User: The target is a metallopeptidase family protein from a Chloroflexota bacterium.

Target sequence: MDPLEEIERVEQLTEEALRGLPEPLRSAAQELLVTVSHKPGVDLYGEFYGLPKGIEGGLGEPPPEVTLYAATLLADFPDAEALRREVRRTLIHEIGHYLGLSEEDLHARGLE

Starting nanobody sequence: EVQLVESGGGLVQAGGSLRLSCVASGIDYWPGLLAWYRQPPGNERDWVATIASLNAGYADSVKGRFTVSRDNAKNTLYLQMNSLEPEDTATYYCWDNRRRIWGQGTLVTVSS

The predicted pose of the binder on its target:
Amino acid sequence: MDPLEEIERVEQLTEEALRGLPEPLRSAAQELLVTVSHKPGVDLYGEFYGLPKGIEGGLGEPPPEVTLYAATLLADFPDAEALRREVRRTLIHEIGHYLGLSEEDLHARGLE
Amino acid sequence: EVQLVESGGGLVQAGGSLRLSCVASGIDYWPGLLAWYRQPPGNERDWVATIASLNAGYADSVKGRFTVSRDNAKNTLYLQMNSLEPEDTATYYCWDNRRRIWGQGTLVTVSS
């Protein structure tokens, strides 16, 4: 598998998932940097880095970040529909960290 | 091994434009979060812009005037700076977030 092709496939799925997000997730995602990384050997599908919403960082610092890990996702989800669902689930989970929402909170609100 | 080299800085009058470049050597593919920071004379290094896979973020002071972009075929990160102001005077640095490496910087001086 070409690493560039793996990144591009997960990027397409991530873009699709972003367009389909309900509020408040869609607005929250616009406040974040969203990227796809190819990093073999990482035990994560995604990661959130930064301060939660409502906690202001210093001037001159970048926005919080969400990263999806293409190598891990493709290794665990070779089926196209399973991969699509897990990309969306991972994205929602990481945006949830920004919003200060737990997995339980997301589930209770019907956002997962 | 991987080295970042900025270029394109110089002296420009207020209202003018410059395009900065940052070339990565020693690598075949340069993905991930890439950023521009700047250090005004006598001040700390401030975030300017970050390009991610799916979007970009900008410091409030440069929104609408600066555009970050990348050319994957050339392993080059760009910063297009328009409507320059004397307050934009700084040494501009390229940052690779994944590798945590800086370039050497390129000086931009904006005269009134």

All structures and binding outcomes here are computed predictions, not measurements.

The first round is S53V in the nanobody's CDR2, numbering sequentially along each chain. What happens?

Expert: S53V is expected to reduce affinity sharply. The serine hydrogen-bonds to the target's E11, T35 and the backbone of V36, while its own backbone bonds to V34 and T35. With valine, no reliable binding pose emerges, probably because a branched hydrocarbon cannot replace the hydroxyl in this polar spot. The starting design remains the current lead.

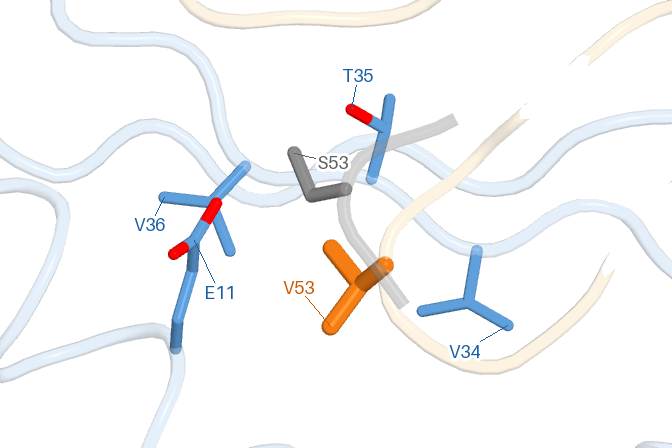
S53V beside target E11, V34, T35 and V36, with the old side chain gray, the new one orange and target residues blue. The close-ups each come from a single predicted structure, whose polar contacts are dashed; a bond that most other predictions lack is treated as absent in the text.

User: What about N55S, also in CDR2?

Expert: It is far inferior by the score. The binder's N55 hydrogen-bonds to the target backbone at L32 and V34, where a strand begins. Serine may be too short to bridge those groups, and the model cannot place this variant with confidence.

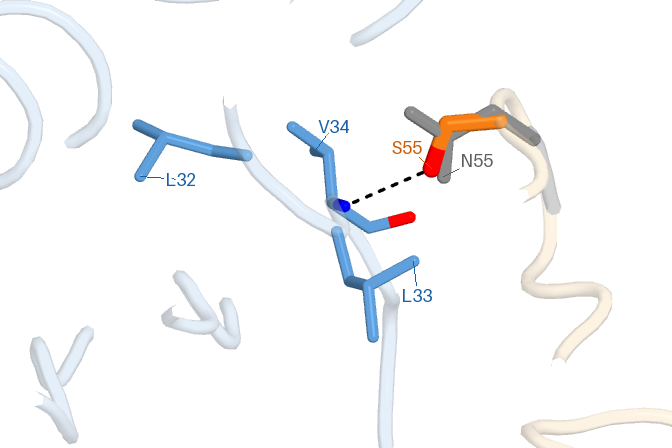
N55S with target L32, L33 and V34.

User: And N55Q?

Expert: This too is expected to reduce affinity greatly, and it yields no dependable pose. Glutamine retains the amide but carries it one carbon farther out. Together with the serine result, this suggests that bonding to the target backbone takes both the right group and the right reach.

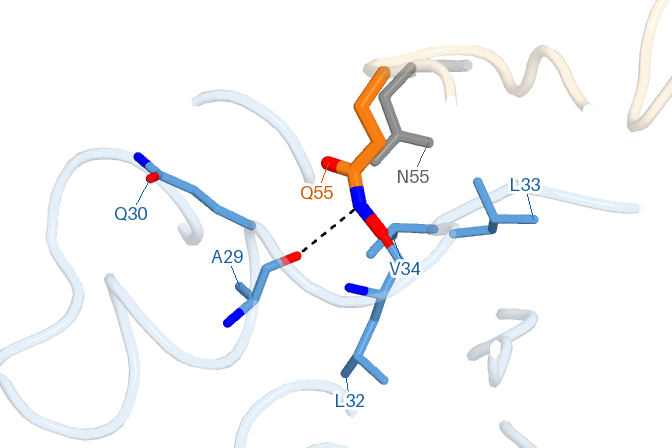
N55Q near target A29, Q30, L32, L33 and V34.

User: How does the neighboring substitution L54T fare?

Expert: It is much inferior by the score. The binder's L54 pairs its backbone with target V34, and its side chain lies against both V34 and the helix residue T14. Threonine, shorter and more polar, probably fills that space poorly. The predicted complex becomes uncertain.

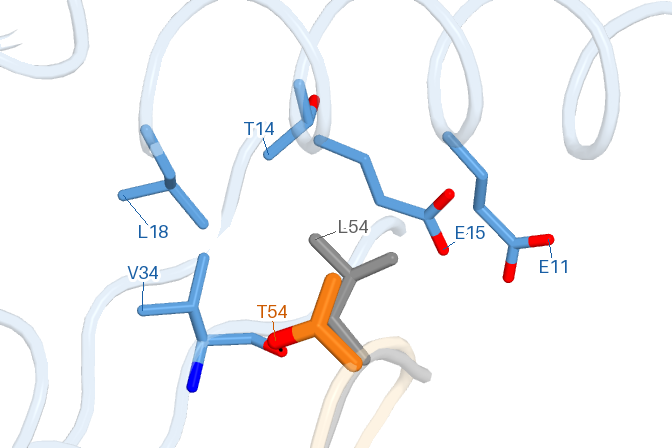
L54T among target E11, T14, E15, L18 and V34.

User: What does L54K do?

Expert: L54K is expected to reduce affinity steeply, again without a trustworthy pose. Lysine has length, and the target's E11 and E15 are nearby, but it lacks leucine's branched, nonpolar tip. The space between helix and strand seems to call for hydrophobic bulk.

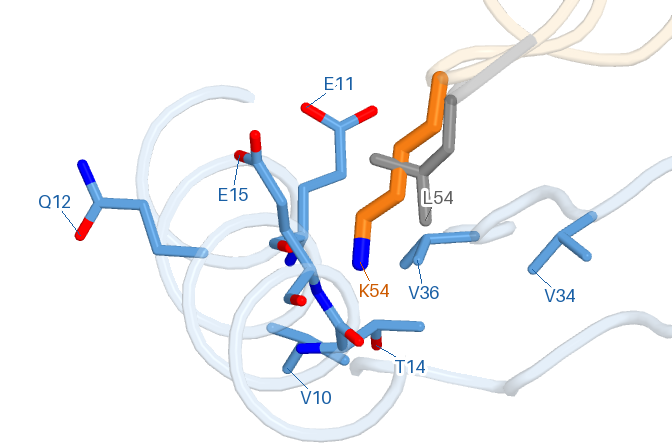
L54K overlaid on the earlier design's pose, near target E11, T14, E15, V34 and V36.

User: Back at position 53, how about S53H?

Expert: The variant is far inferior by the score and has no convincing pose. Histidine can form hydrogen bonds, but its ring is probably too large for the place serine occupies beside target T35 and V36.

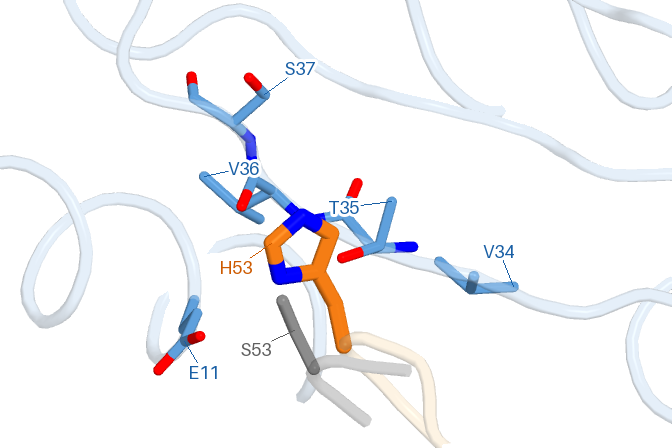
S53H overlaid on the earlier design's pose, with target E11, V34, T35, V36 and S37.

User: And S53K?

Expert: It is expected to reduce affinity by a wide margin. Lysine could in principle pair with the target's E11, yet the model finds no firm arrangement. A long chain presumably cannot reproduce serine's short-range bonds to the strand.

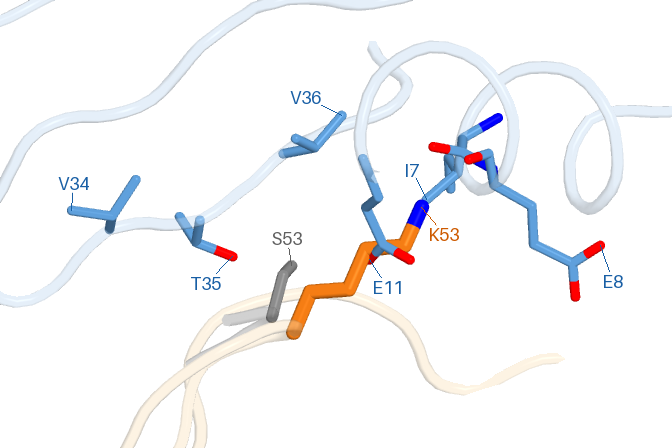
S53K overlaid on the earlier design's pose, near target I7, E8, E11 and T35.

User: What comes of T50Y+S53A, both in CDR2?

Expert: The pair is greatly inferior by the score, with no reliable pose. The binder's T50 rests on target L33, where tyrosine may be too bulky, and alanine removes the hydroxyl at 53. Either change could be responsible.

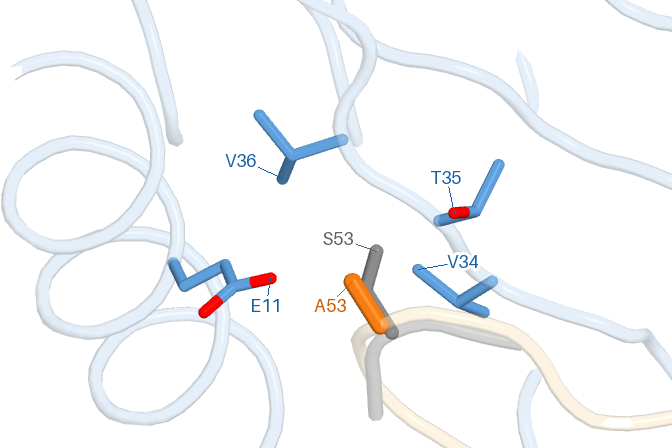
S53A overlaid on the earlier design's pose, with target E11, V34, T35 and V36.

User: Next is A52Y+R98V, in CDR2 and CDR3. What is the prediction?

Expert: It is expected to reduce affinity heavily, and the binder's placement becomes doubtful. Its A52 only grazes target L33, V34 and T35, while its R98 has no persistent target contact. A tyrosine crowding the strand is a plausible cause, though this round cannot separate the two substitutions.

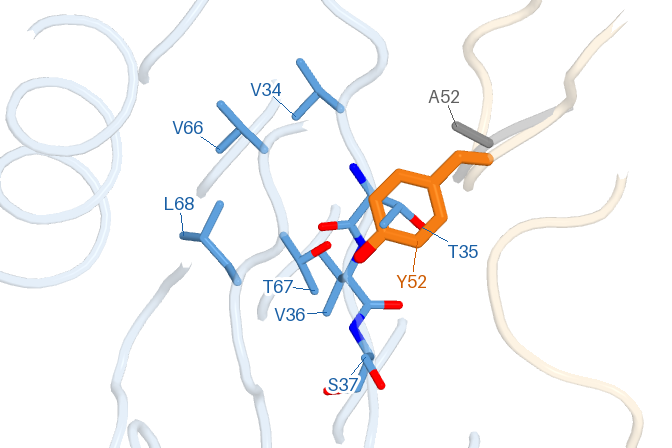
A52Y overlaid on the earlier design's pose, near target V34, T35, V36, S37 and T67.

User: How about P31Y+N55L, in CDR1 and CDR2?

Expert: This combination is far inferior by the score and lacks a credible pose. The binder's P31 leans on target I7, and tyrosine changes both its bulk and its backbone freedom. Leucine at 55 is about asparagine's size but has no amide to bond with target L32 and V34. That loss fits the other results at 55, but P31Y may also contribute.

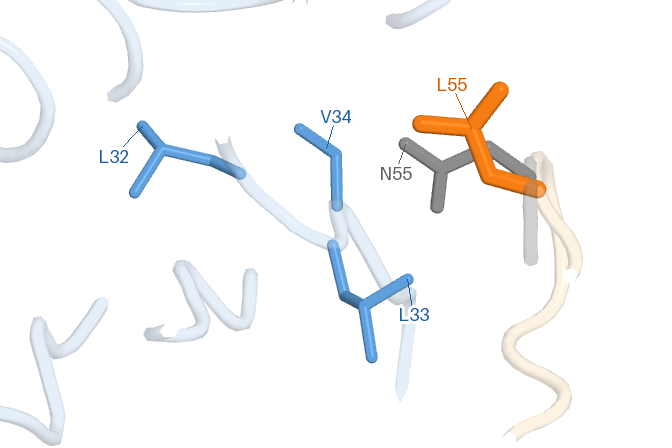
N55L beside target L32, L33 and V34.

User: What happens with A56S in CDR2?

Expert: A56S is expected to enhance affinity and becomes the current lead. Serine, like alanine, only brushes target L33. The difference appears at the binder's L54, which now also reaches the target's helix residues E15 and L18. The serine may help indirectly by adjusting how the loop sits.

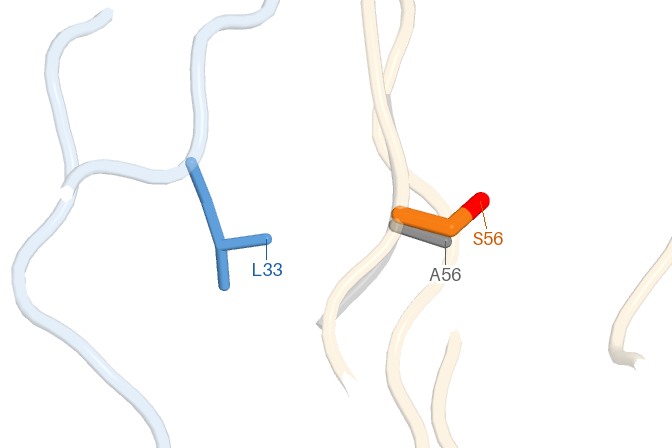
A56S next to target L33.

User: With that carried forward, what does S53E do?

Expert: It is far inferior to the current lead by the score, and no settled pose is found. Glutamate puts a longer, negatively charged chain near the target's E11. Repulsion may play a part, but lysine fares badly too, so the common problem is more likely the loss of a small hydroxyl-bearing side chain.

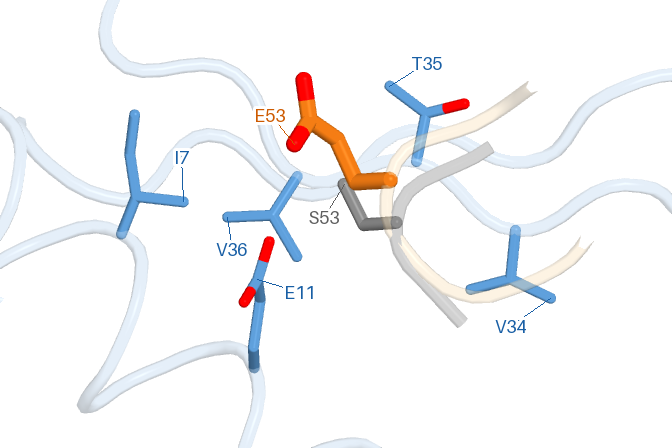
S53E near target I7, E11, V34, T35 and V36.

User: And the binder's L33V, in CDR1?

Expert: It is expected to reduce affinity substantially. Leucine touches both T35 and E65 on the target's strands, whereas valine reaches only T35. The binder's A52 also loses contact with the target's L33, although N55 gains it. Leucine's extra length appears to matter for spanning this surface.

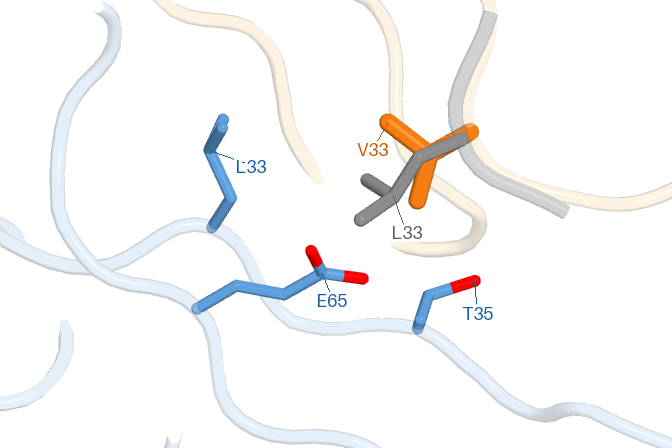
Binder L33V with target L33, T35 and E65.

User: How does R98E in CDR3 compare?

Expert: It is far superior by the score and becomes the current lead. In the A56S design, the arginine hydrogen-bonds to target T67. Glutamate instead bonds to S37 and lies against K39, whose positive charge probably suits an acid better. The binder's Y29 also gains contact with target P3 and a hydrogen bond to H38, and its A52 settles against T35. Meanwhile, framework residue W47 loses its backbone bond to target G60.

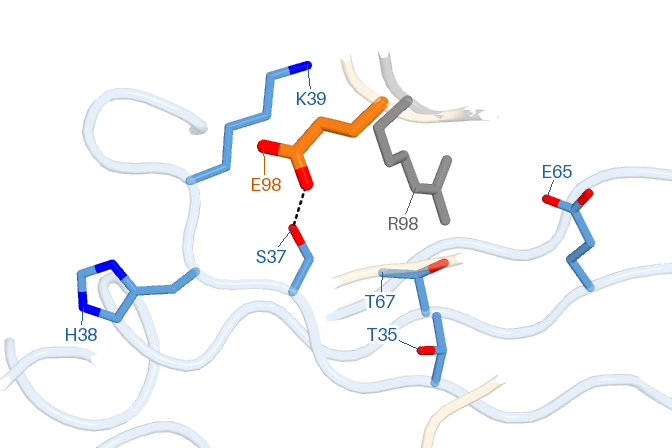
R98E among target T35, S37, H38, K39, E65 and T67.

User: What about G57S in CDR2?

Expert: It is expected to leave affinity about unchanged. Glycine hardly meets target L33, while serine sits against L33 and P63, and the binder's N97 gains a hydrogen bond to target E65. These additions bring no clear predicted benefit, so the current lead keeps its glycine.

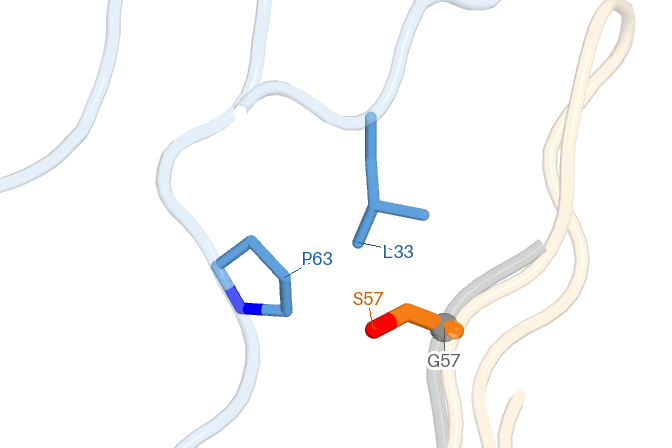
G57S with target L33 and P63.

User: What does A52F do?

Expert: It is expected to reduce affinity drastically, with no dependable pose. In the current lead, the alanine's methyl group fits against target L33 and T35. An aromatic ring probably pushes CDR2 off the strand, which would also account for the result of A52Y+R98V.

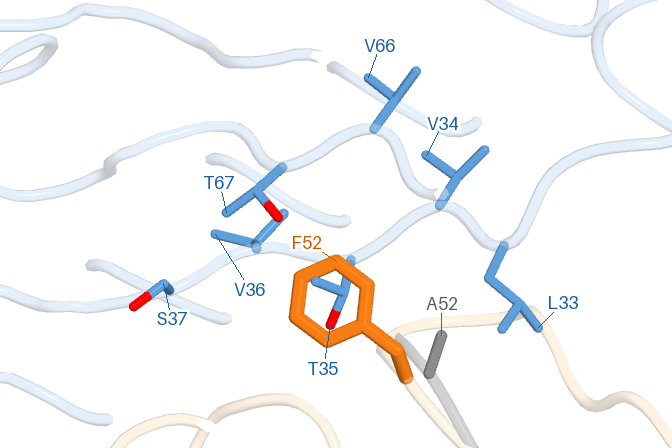
A52F overlaid on the earlier design's pose, near target L33, V34, T35, V36 and T67.

User: And L54F+N97P, in CDR2 and CDR3?

Expert: The pair is superior by the score and becomes the current lead. Phenylalanine keeps leucine's contacts with target T14, E15, L18 and V34, along with the backbone bond, and extends to E11 and V36. The binder's N97 only skims target E65, and proline makes no lasting contact.

Elsewhere, the backbone of binder G32 gains a hydrogen bond to target T35. The binder's Y29 moves onto K39 and P40, giving up P3, I7 and its hydrogen bond to H38. Fuller packing between helix and strand is a plausible explanation, but proline could also help by stiffening CDR3, and neither substitution is tested alone.

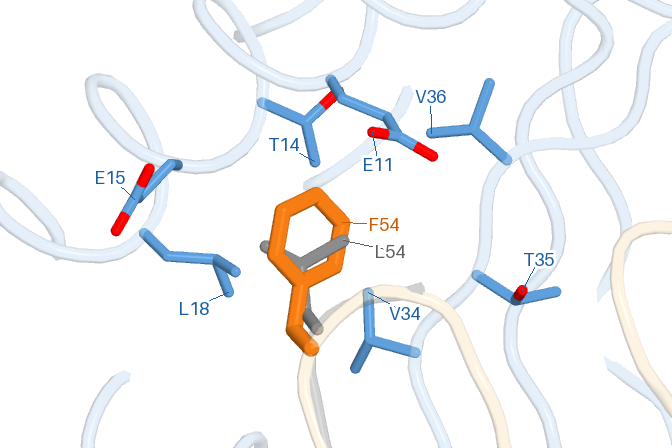
L54F among target E11, T14, E15, L18, V34, T35 and V36.

User: How does T50V in CDR2 fare?

Expert: T50V is expected to reduce affinity considerably, so it is not carried forward. Valine has nearly threonine's shape and still touches target L33. Yet target T35 loses its hydrogen bonds to the backbones of binder G32 and S53, and its contact with the binder's L33. The threonine hydroxyl may support the binder's own loop geometry, though the local contacts do not explain the effect.

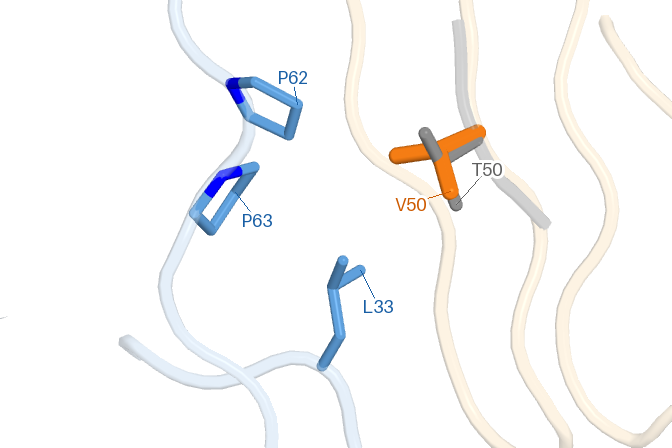
T50V with target L33, P62 and P63.

User: Which design is best overall, and what does this target want from a binder?

Expert: The best design carries L54F+A56S+N97P+R98E. It is far superior to the start by the score, and its interface is predicted with confidence.

Final sequence: EVQLVESGGGLVQAGGSLRLSCVASGIDYWPGLLAWYRQPPGNERDWVATIASFNSGYADSVKGRFTVSRDNAKNTLYLQMNSLEPEDTATYYCWDPERRIWGQGTLVTVSS

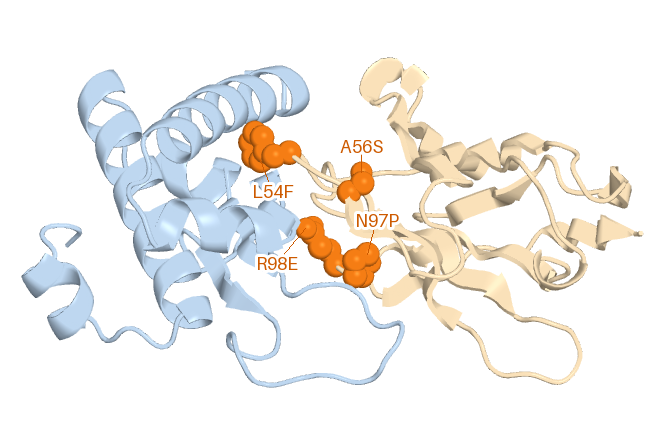
The final complex, with the target pale blue, the binder pale orange and side chains that differ from the start as orange spheres.

The predictions favor a CDR2 fitted closely to the target's L32 to V36 stretch. On the binder, that means a small alanine at 52, serine at 53 for bonds to T35 and the V36 backbone, and asparagine at 55 for the backbone of L32 and V34. Position 54 suits a large hydrophobic side chain between strand and helix, with phenylalanine, accompanied by P97, in the best design. Serine at 56 appears to help indirectly.

Around this core, they favor threonine at 50 against target L33, leucine at 33 spanning target T35 and E65, and glutamate at 98 near target S37 and K39. The binder's Y29 covers the target's H38 to P40 loop and its W47 covers E61 to P63, though neither is varied.

The changes to avoid are aromatic rings at 52, larger side chains at 53, short polar or positively charged ones at 54, and altered reach at 55. Even valine in place of the binder's L33 or T50 carries a large predicted cost.